Interviewer: The target is an amidohydrolase from Bacillota.

Target sequence: HLDDVDFVFGTHLASNIEVGKLGVTEGPQSASCDIFKIRVLGQGAHASTPHLGRDAVVATSNIVLELQNIVSRQIGPLDEGLISIGKIWSGTRYNVVASEGIIEGTVRAFSQETREFILEKVETIAELTAKIHGCSIEFENYDAAAPLINEKDKTLYYQEIAGQIVGEDNVIRDLEKSLGAEDFADYLAVVPGTFIKVGSKSSSKNSYPHHHNLFDIDERCLYIETQSYVDLVTKTLI

Starting minibinder sequence: SIREKISDFLNLLRRLQRDSGESSSSPFLFIKKSGDGDSLEVIIEFPDGIEYVLILSKDGNIEIIERRFDRR

Designer: All structures and binding effects here are computed, not measured, and may be mistaken.

Interviewer: What does R18Y, in the binder's helix, do?

Designer: The design is predicted to bind better. Arg18 forms a salt bridge with target Glu219, whereas Tyr18 rests against target Leu222, and binder Arg15 takes over the bridge. The binder probably gains a hydrophobic contact without giving up a charge pair. This becomes the parent sequence.

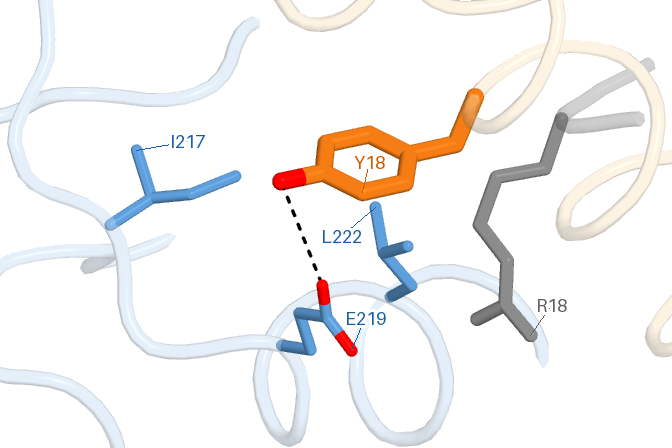
R18Y, with the old side chain in gray, the new one in orange, and target Ile217, Glu219 and Leu222 in blue. Dashes in these pictures mark polar contacts in a single prediction; the text counts only contacts that most of the models share.

Interviewer: And R14M, a helical turn away?

Designer: Predicted binding is about the same. Arg14 touches target Leu222 and pairs with Glu225; methionine instead lies against target Glu225 and Thr226. New contacts near the start of the binder's helix may offset the lost salt bridge. The parent sequence keeps Arg14.

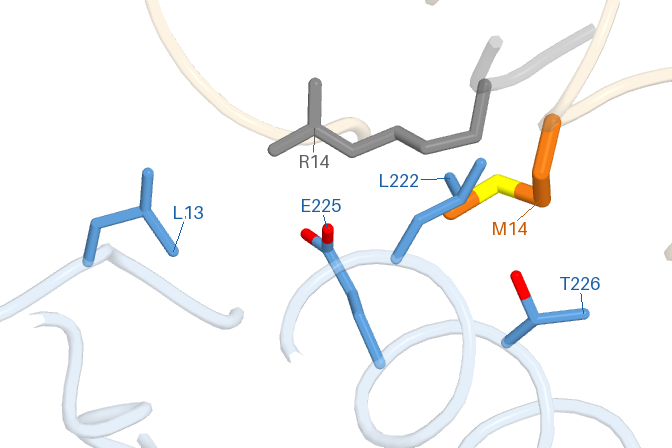
R14M beside target Leu222, Glu225 and Thr226.

Interviewer: What about F30I, in the binder's first strand?

Designer: There is no clear predicted change. Phe30 reaches target Leu2, Val5, Val8 and Tyr187. The smaller isoleucine keeps all but Leu2, and binder Glu45 settles against Tyr187, perhaps compensating. Phe30 stays.

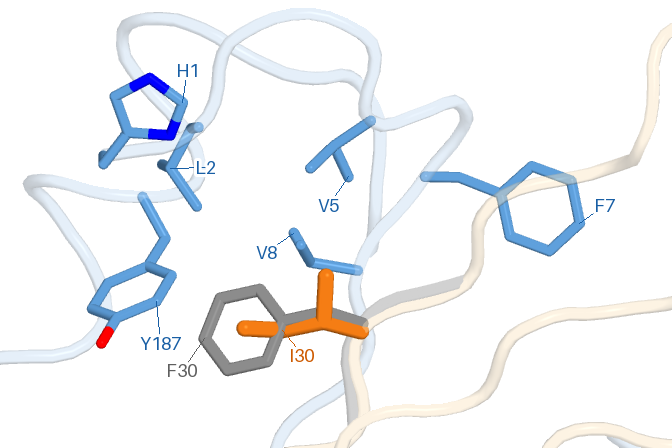
F30I among target Leu2, Val5, Val8 and Tyr187.

Interviewer: How does L10F+S25G fare?

Designer: It is a better predicted binder, and both mutations are carried forward. In the binder's helix, Leu10 touches target Thr226, while Phe10 spreads across Tyr229, Val230 and Val233, a hydrophobic surface that should suit an aromatic ring. Binder loop position 25 makes no lasting contact before or after. The ring offers a plausible explanation, but neither mutation is tested alone.

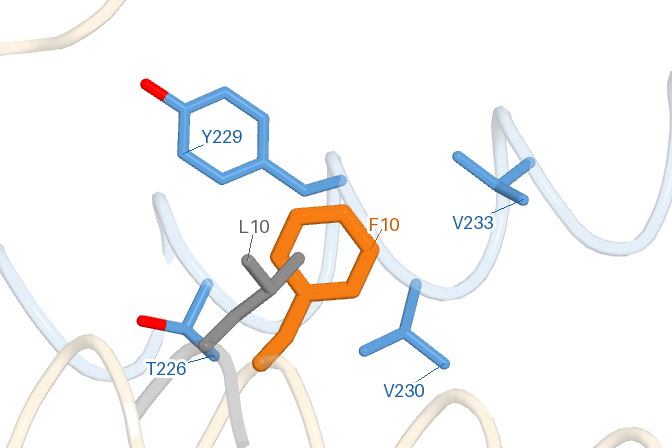
L10F facing target Thr226, Tyr229, Val230 and Val233.

Interviewer: What happens with P27S, at the start of the first strand?

Designer: The predicted effect is positive. Pro27 leans on target Tyr229. Ser27 keeps that contact, hydrogen-bonds to Tyr229 through its backbone, and pairs with the backbone of target Thr11. Proline has no amide hydrogen and restricts backbone shape, so replacing it probably lets the pairing between binder and target strands run further. Ser27 joins the parent sequence.

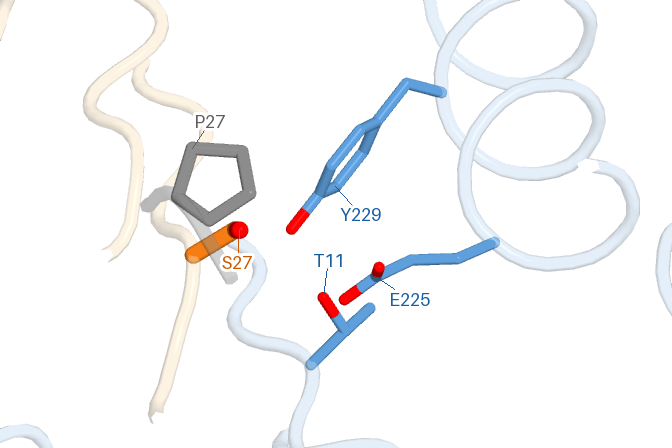
P27S near target Thr11, Glu225 and Tyr229.

Interviewer: Next door, what does F28Y do?

Designer: It leaves predicted binding essentially unchanged. Either ring sits against target Phe184 and Tyr187, so the added hydroxyl seems to offer little to this aromatic patch. The parent sequence retains Phe28.

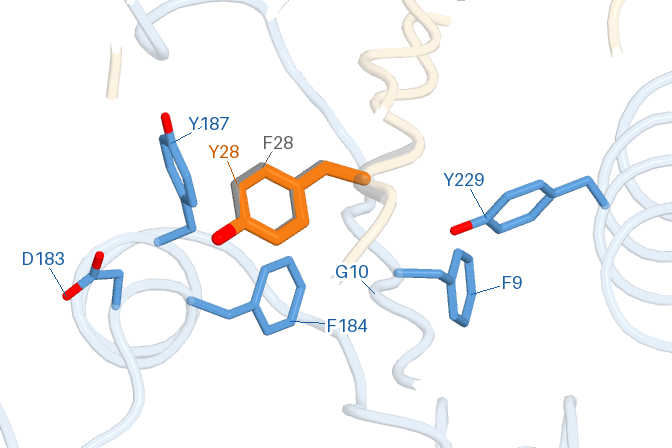
F28Y beside target Phe184 and Tyr187.

Interviewer: And the charge reversal E22K?

Designer: The predicted effect is neutral. This binder loop position has no lasting contact with the target as either glutamate or lysine, which probably explains why its charge matters little. The mutation is not kept.

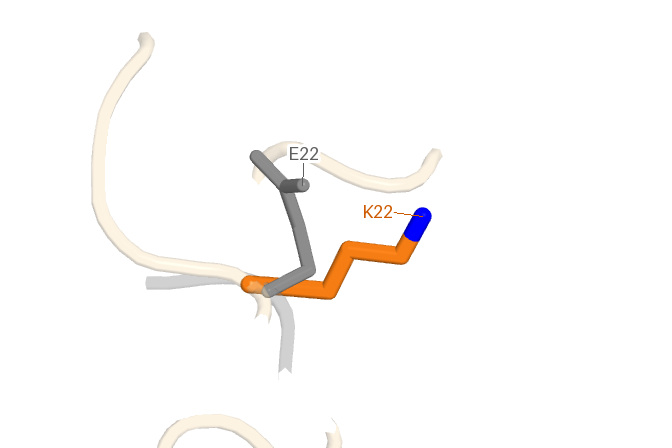
E22K, with no target residue close enough to draw.

Interviewer: What comes of S7F+S26T?

Designer: That design is predicted to bind far worse and is dropped. In the binder's helix, Ser7 hydrogen-bonds to target Gln227 and touches Val230. Phenylalanine keeps Val230 and reaches target Tyr223, but cannot make that bond. Binder Arg3 also loses its bond to Gln227, and Arg14 its bridge to target Glu225. Binder position 26 only grazes the target either way. The bulky ring may disturb the helix's polar contacts, though the threonine could contribute.

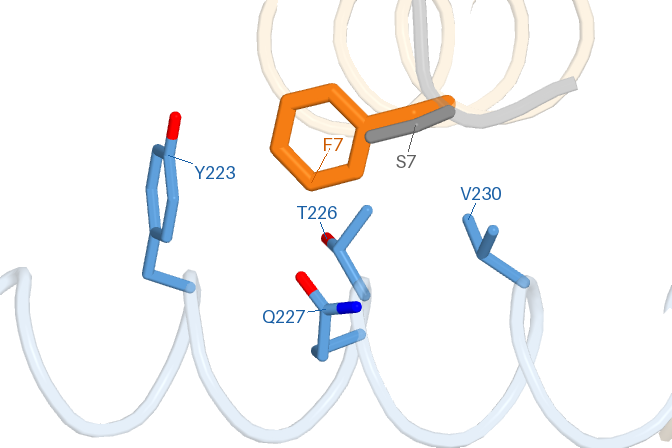
S7F near target Tyr223, Gln227 and Val230.

Interviewer: How about F28Y+L40N?

Designer: This is a poorer predicted binder, so the parent sequence stands. Tyr28 keeps the same aromatic partners. Leu40, in the binder's second strand, covers target Val233, Thr236 and Leu237, whereas asparagine reaches only Leu237. Since F28Y alone is neutral, the likely cost is putting a polar amide on a largely hydrophobic patch.

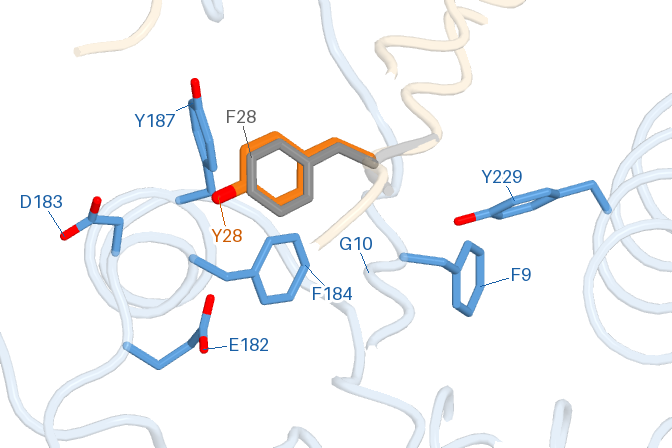
F28Y, from F28Y+L40N, with target Phe184 and Tyr187.

Interviewer: What is the effect of G49A+S57I, both in the third strand?

Designer: The predicted effect is negative, and neither is kept. Binder position 49 has no stable target partner in either form. Ile57 presses against target Leu237, which serine only brushes, but binder Lys58 loses Leu237 and binder Ile44 loses target Tyr229. Contacts seem to be traded, and they don't show which mutation is responsible.

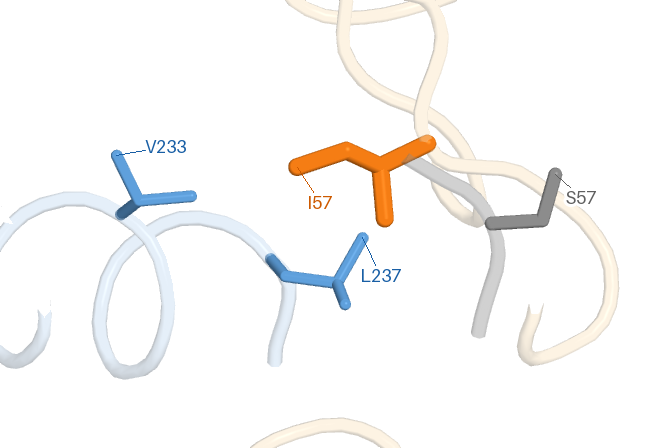
S57I beside target Val233 and Leu237.

Interviewer: And S27D+K33M, at opposite ends of the first strand?

Designer: The pair is predicted to bind worse. Asp27 keeps the backbone pairing with target Thr11 but brings a negative charge close to target Glu225. Met33 preserves lysine's backbone bond to target Asp6 and its contact with Phe7, while losing Thr236. Charge repulsion is a reasonable suspect, though the two effects can't be separated. Ser27 and Lys33 remain.

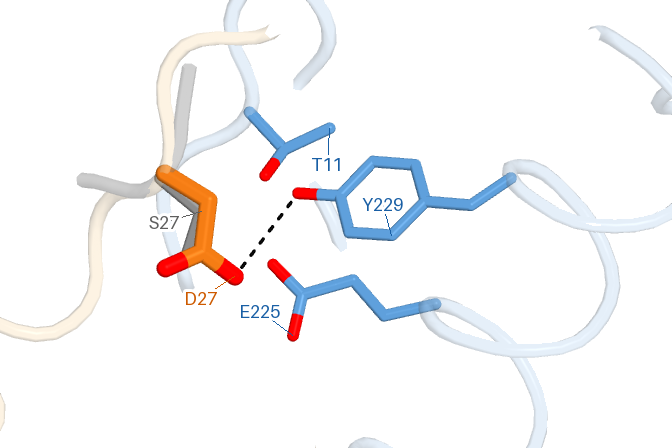
S27D near target Thr11, Glu225 and Tyr229.

Interviewer: What does G25Y do in the binder's loop?

Designer: It makes a poorer predicted binder. Gly25 only skims the target, while Tyr25 forms backbone hydrogen bonds with target His12 and Leu13, so the local contacts don't explain the result. Farther away, binder Arg3 and Ser7 lose their bonds to target Gln227, which may mean that the helix shifts. Glycine stays.

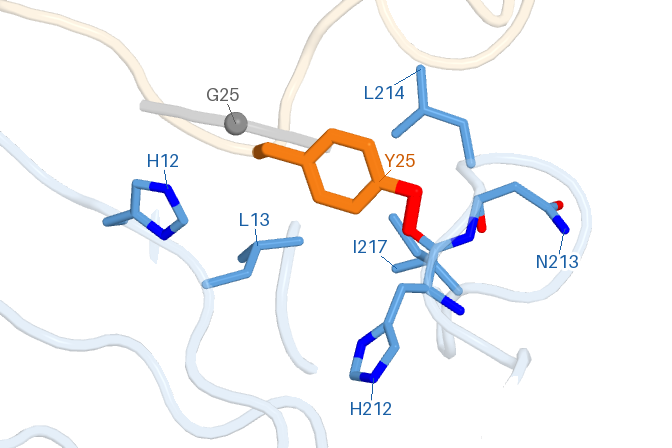
G25Y beside target His12 and Leu13.

Interviewer: How does L29V turn out?

Designer: Predicted binding is worse. Leu29, in the binder's first strand, nestles among target Phe9, Tyr229, Leu232 and Val233. Valine keeps the backbone bond to Phe9, but its side chain meets only Tyr229. It suits a strand, yet seems too short to fill this space between the target's strand and helix. Leu29 is retained.

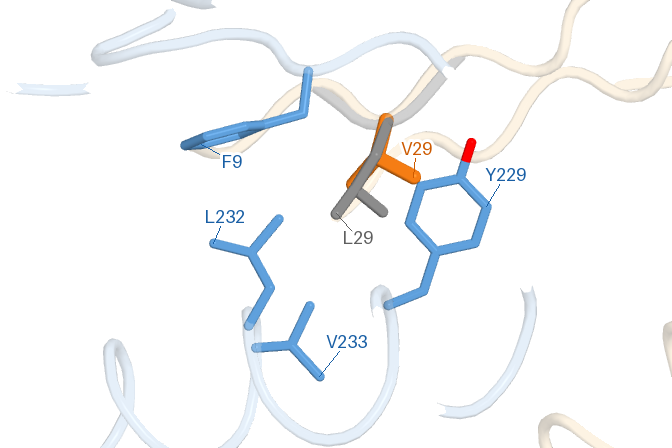
L29V among target Phe9, Tyr229, Leu232 and Val233.

Interviewer: What about F30L?

Designer: The design is predicted to bind worse and is set aside. Leucine still touches target Val5, Val8 and Tyr187 but misses Leu2, and the binder's helix loses its bonds to target Gln227. Being hydrophobic is apparently not enough to match the ring.

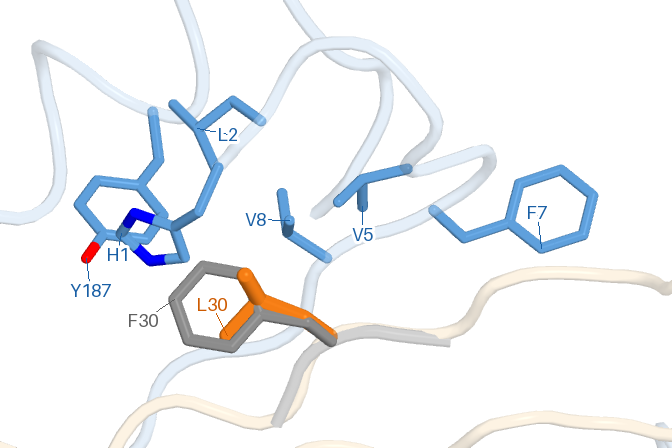
F30L with target Leu2, Val5, Val8 and Tyr187.

Interviewer: And F30I, now on the current parent sequence?

Designer: This time the predicted effect is negative, so Phe30 stays. Isoleucine again keeps target Val5, Val8 and Tyr187 and loses Leu2. The same mutation is neutral before L10F+S25G and P27S, so its cost seems to depend on the rest of the binder. The local contacts don't show why.

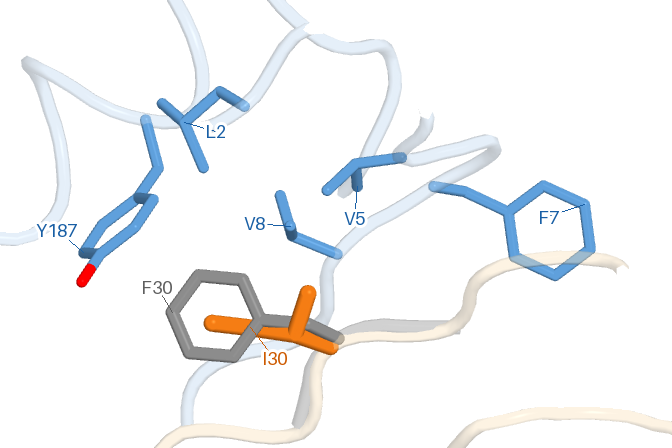
F30I near target Leu2, Val5, Val8 and Tyr187.

Interviewer: What does F30N give?

Designer: A far poorer predicted binder, which is not carried forward. Asparagine holds on to target Val5 and Val8 but loses Tyr187 as well as Leu2. Binder Glu45 picks up Tyr187, evidently without making up the difference. A small polar side chain probably covers this hydrophobic patch much less well than leucine or isoleucine does.

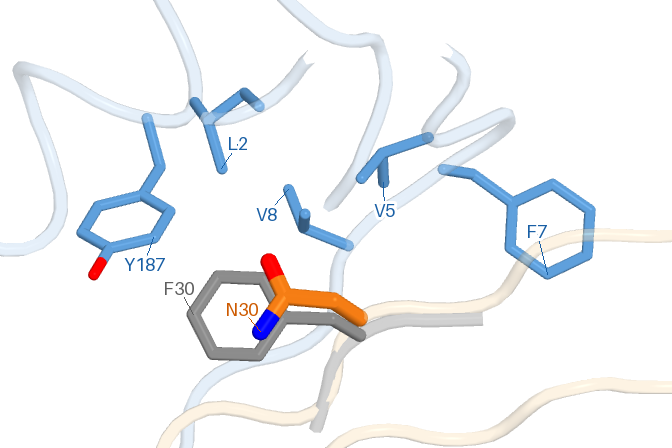
F30N among target Leu2, Val5, Val8 and Tyr187.

Interviewer: Back in the helix, what happens with R14I?

Designer: It is predicted to bind worse, and Arg14 stays. Here arginine touches target Leu222, pairs with Glu225 and hydrogen-bonds to Thr226. Isoleucine lies against target Glu225, Thr226 and Tyr229 without those polar bonds. Because R14M is neutral on an earlier parent sequence, the lost salt bridge is unlikely to be the whole reason; isoleucine's branched shape or the changed background may matter too.

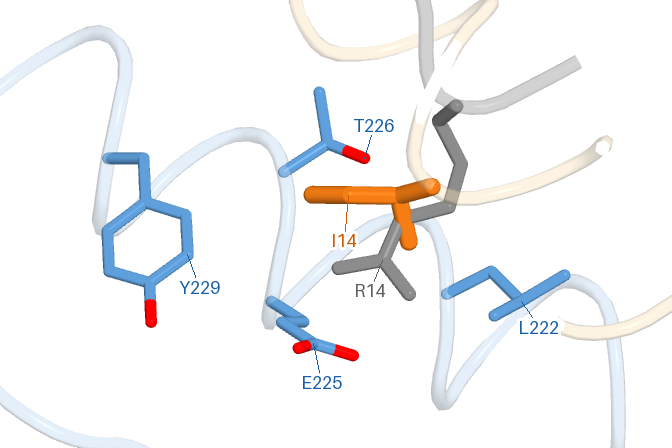
R14I beside target Leu222, Glu225, Thr226 and Tyr229.

Interviewer: Which design comes out best overall?

Designer: The one carrying L10F+R18Y+S25G+P27S, which is predicted to bind far better than the start, with a confidently modelled interface.

Final sequence: SIREKISDFFNLLRRLQYDSGESSGSSFLFIKKSGDGDSLEVIIEFPDGIEYVLILSKDGNIEIIERRFDRR

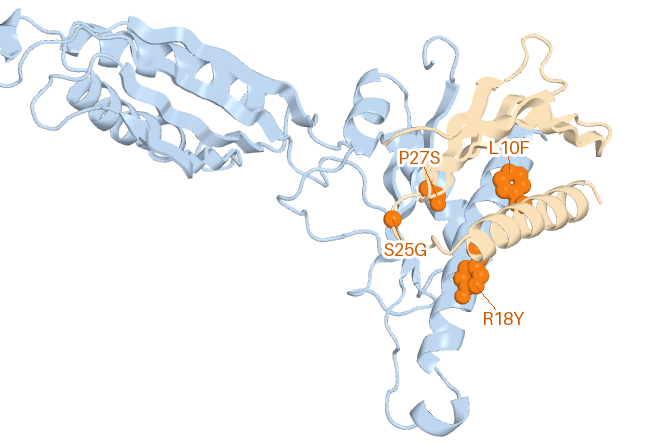
The final complex, with the target in pale blue, the binder in pale orange, and side chains that differ from the start as orange spheres.

Interviewer: So what does this target want from a binder?

Designer: The predictions favor a binder strand, positions 27 to 33, whose backbone pairs with the target from Asp6 to Thr11. Along it, they prefer serine to proline at 27, accept phenylalanine or tyrosine at 28, and favor leucine's reach at 29 and phenylalanine's broad ring at 30.

Against the target's helix, they favor hydrophobic side chains from the binder: Tyr18 on Leu222, Leu40 around Val233 and Leu237, and probably Phe10 on Tyr229 and Val230, though it arrives together with Gly25. Polar contacts flank these, with binder Arg3 and Ser7 bonding to target Gln227, and binder Arg14 pairing with target Glu225.

They argue against shrinking binder positions 29 or 30, placing asparagine at 30 or 40, and putting tyrosine at 25. Less certainly, since the evidence comes from paired mutations, they also disfavor a large ring at 7 and a negative charge at 27.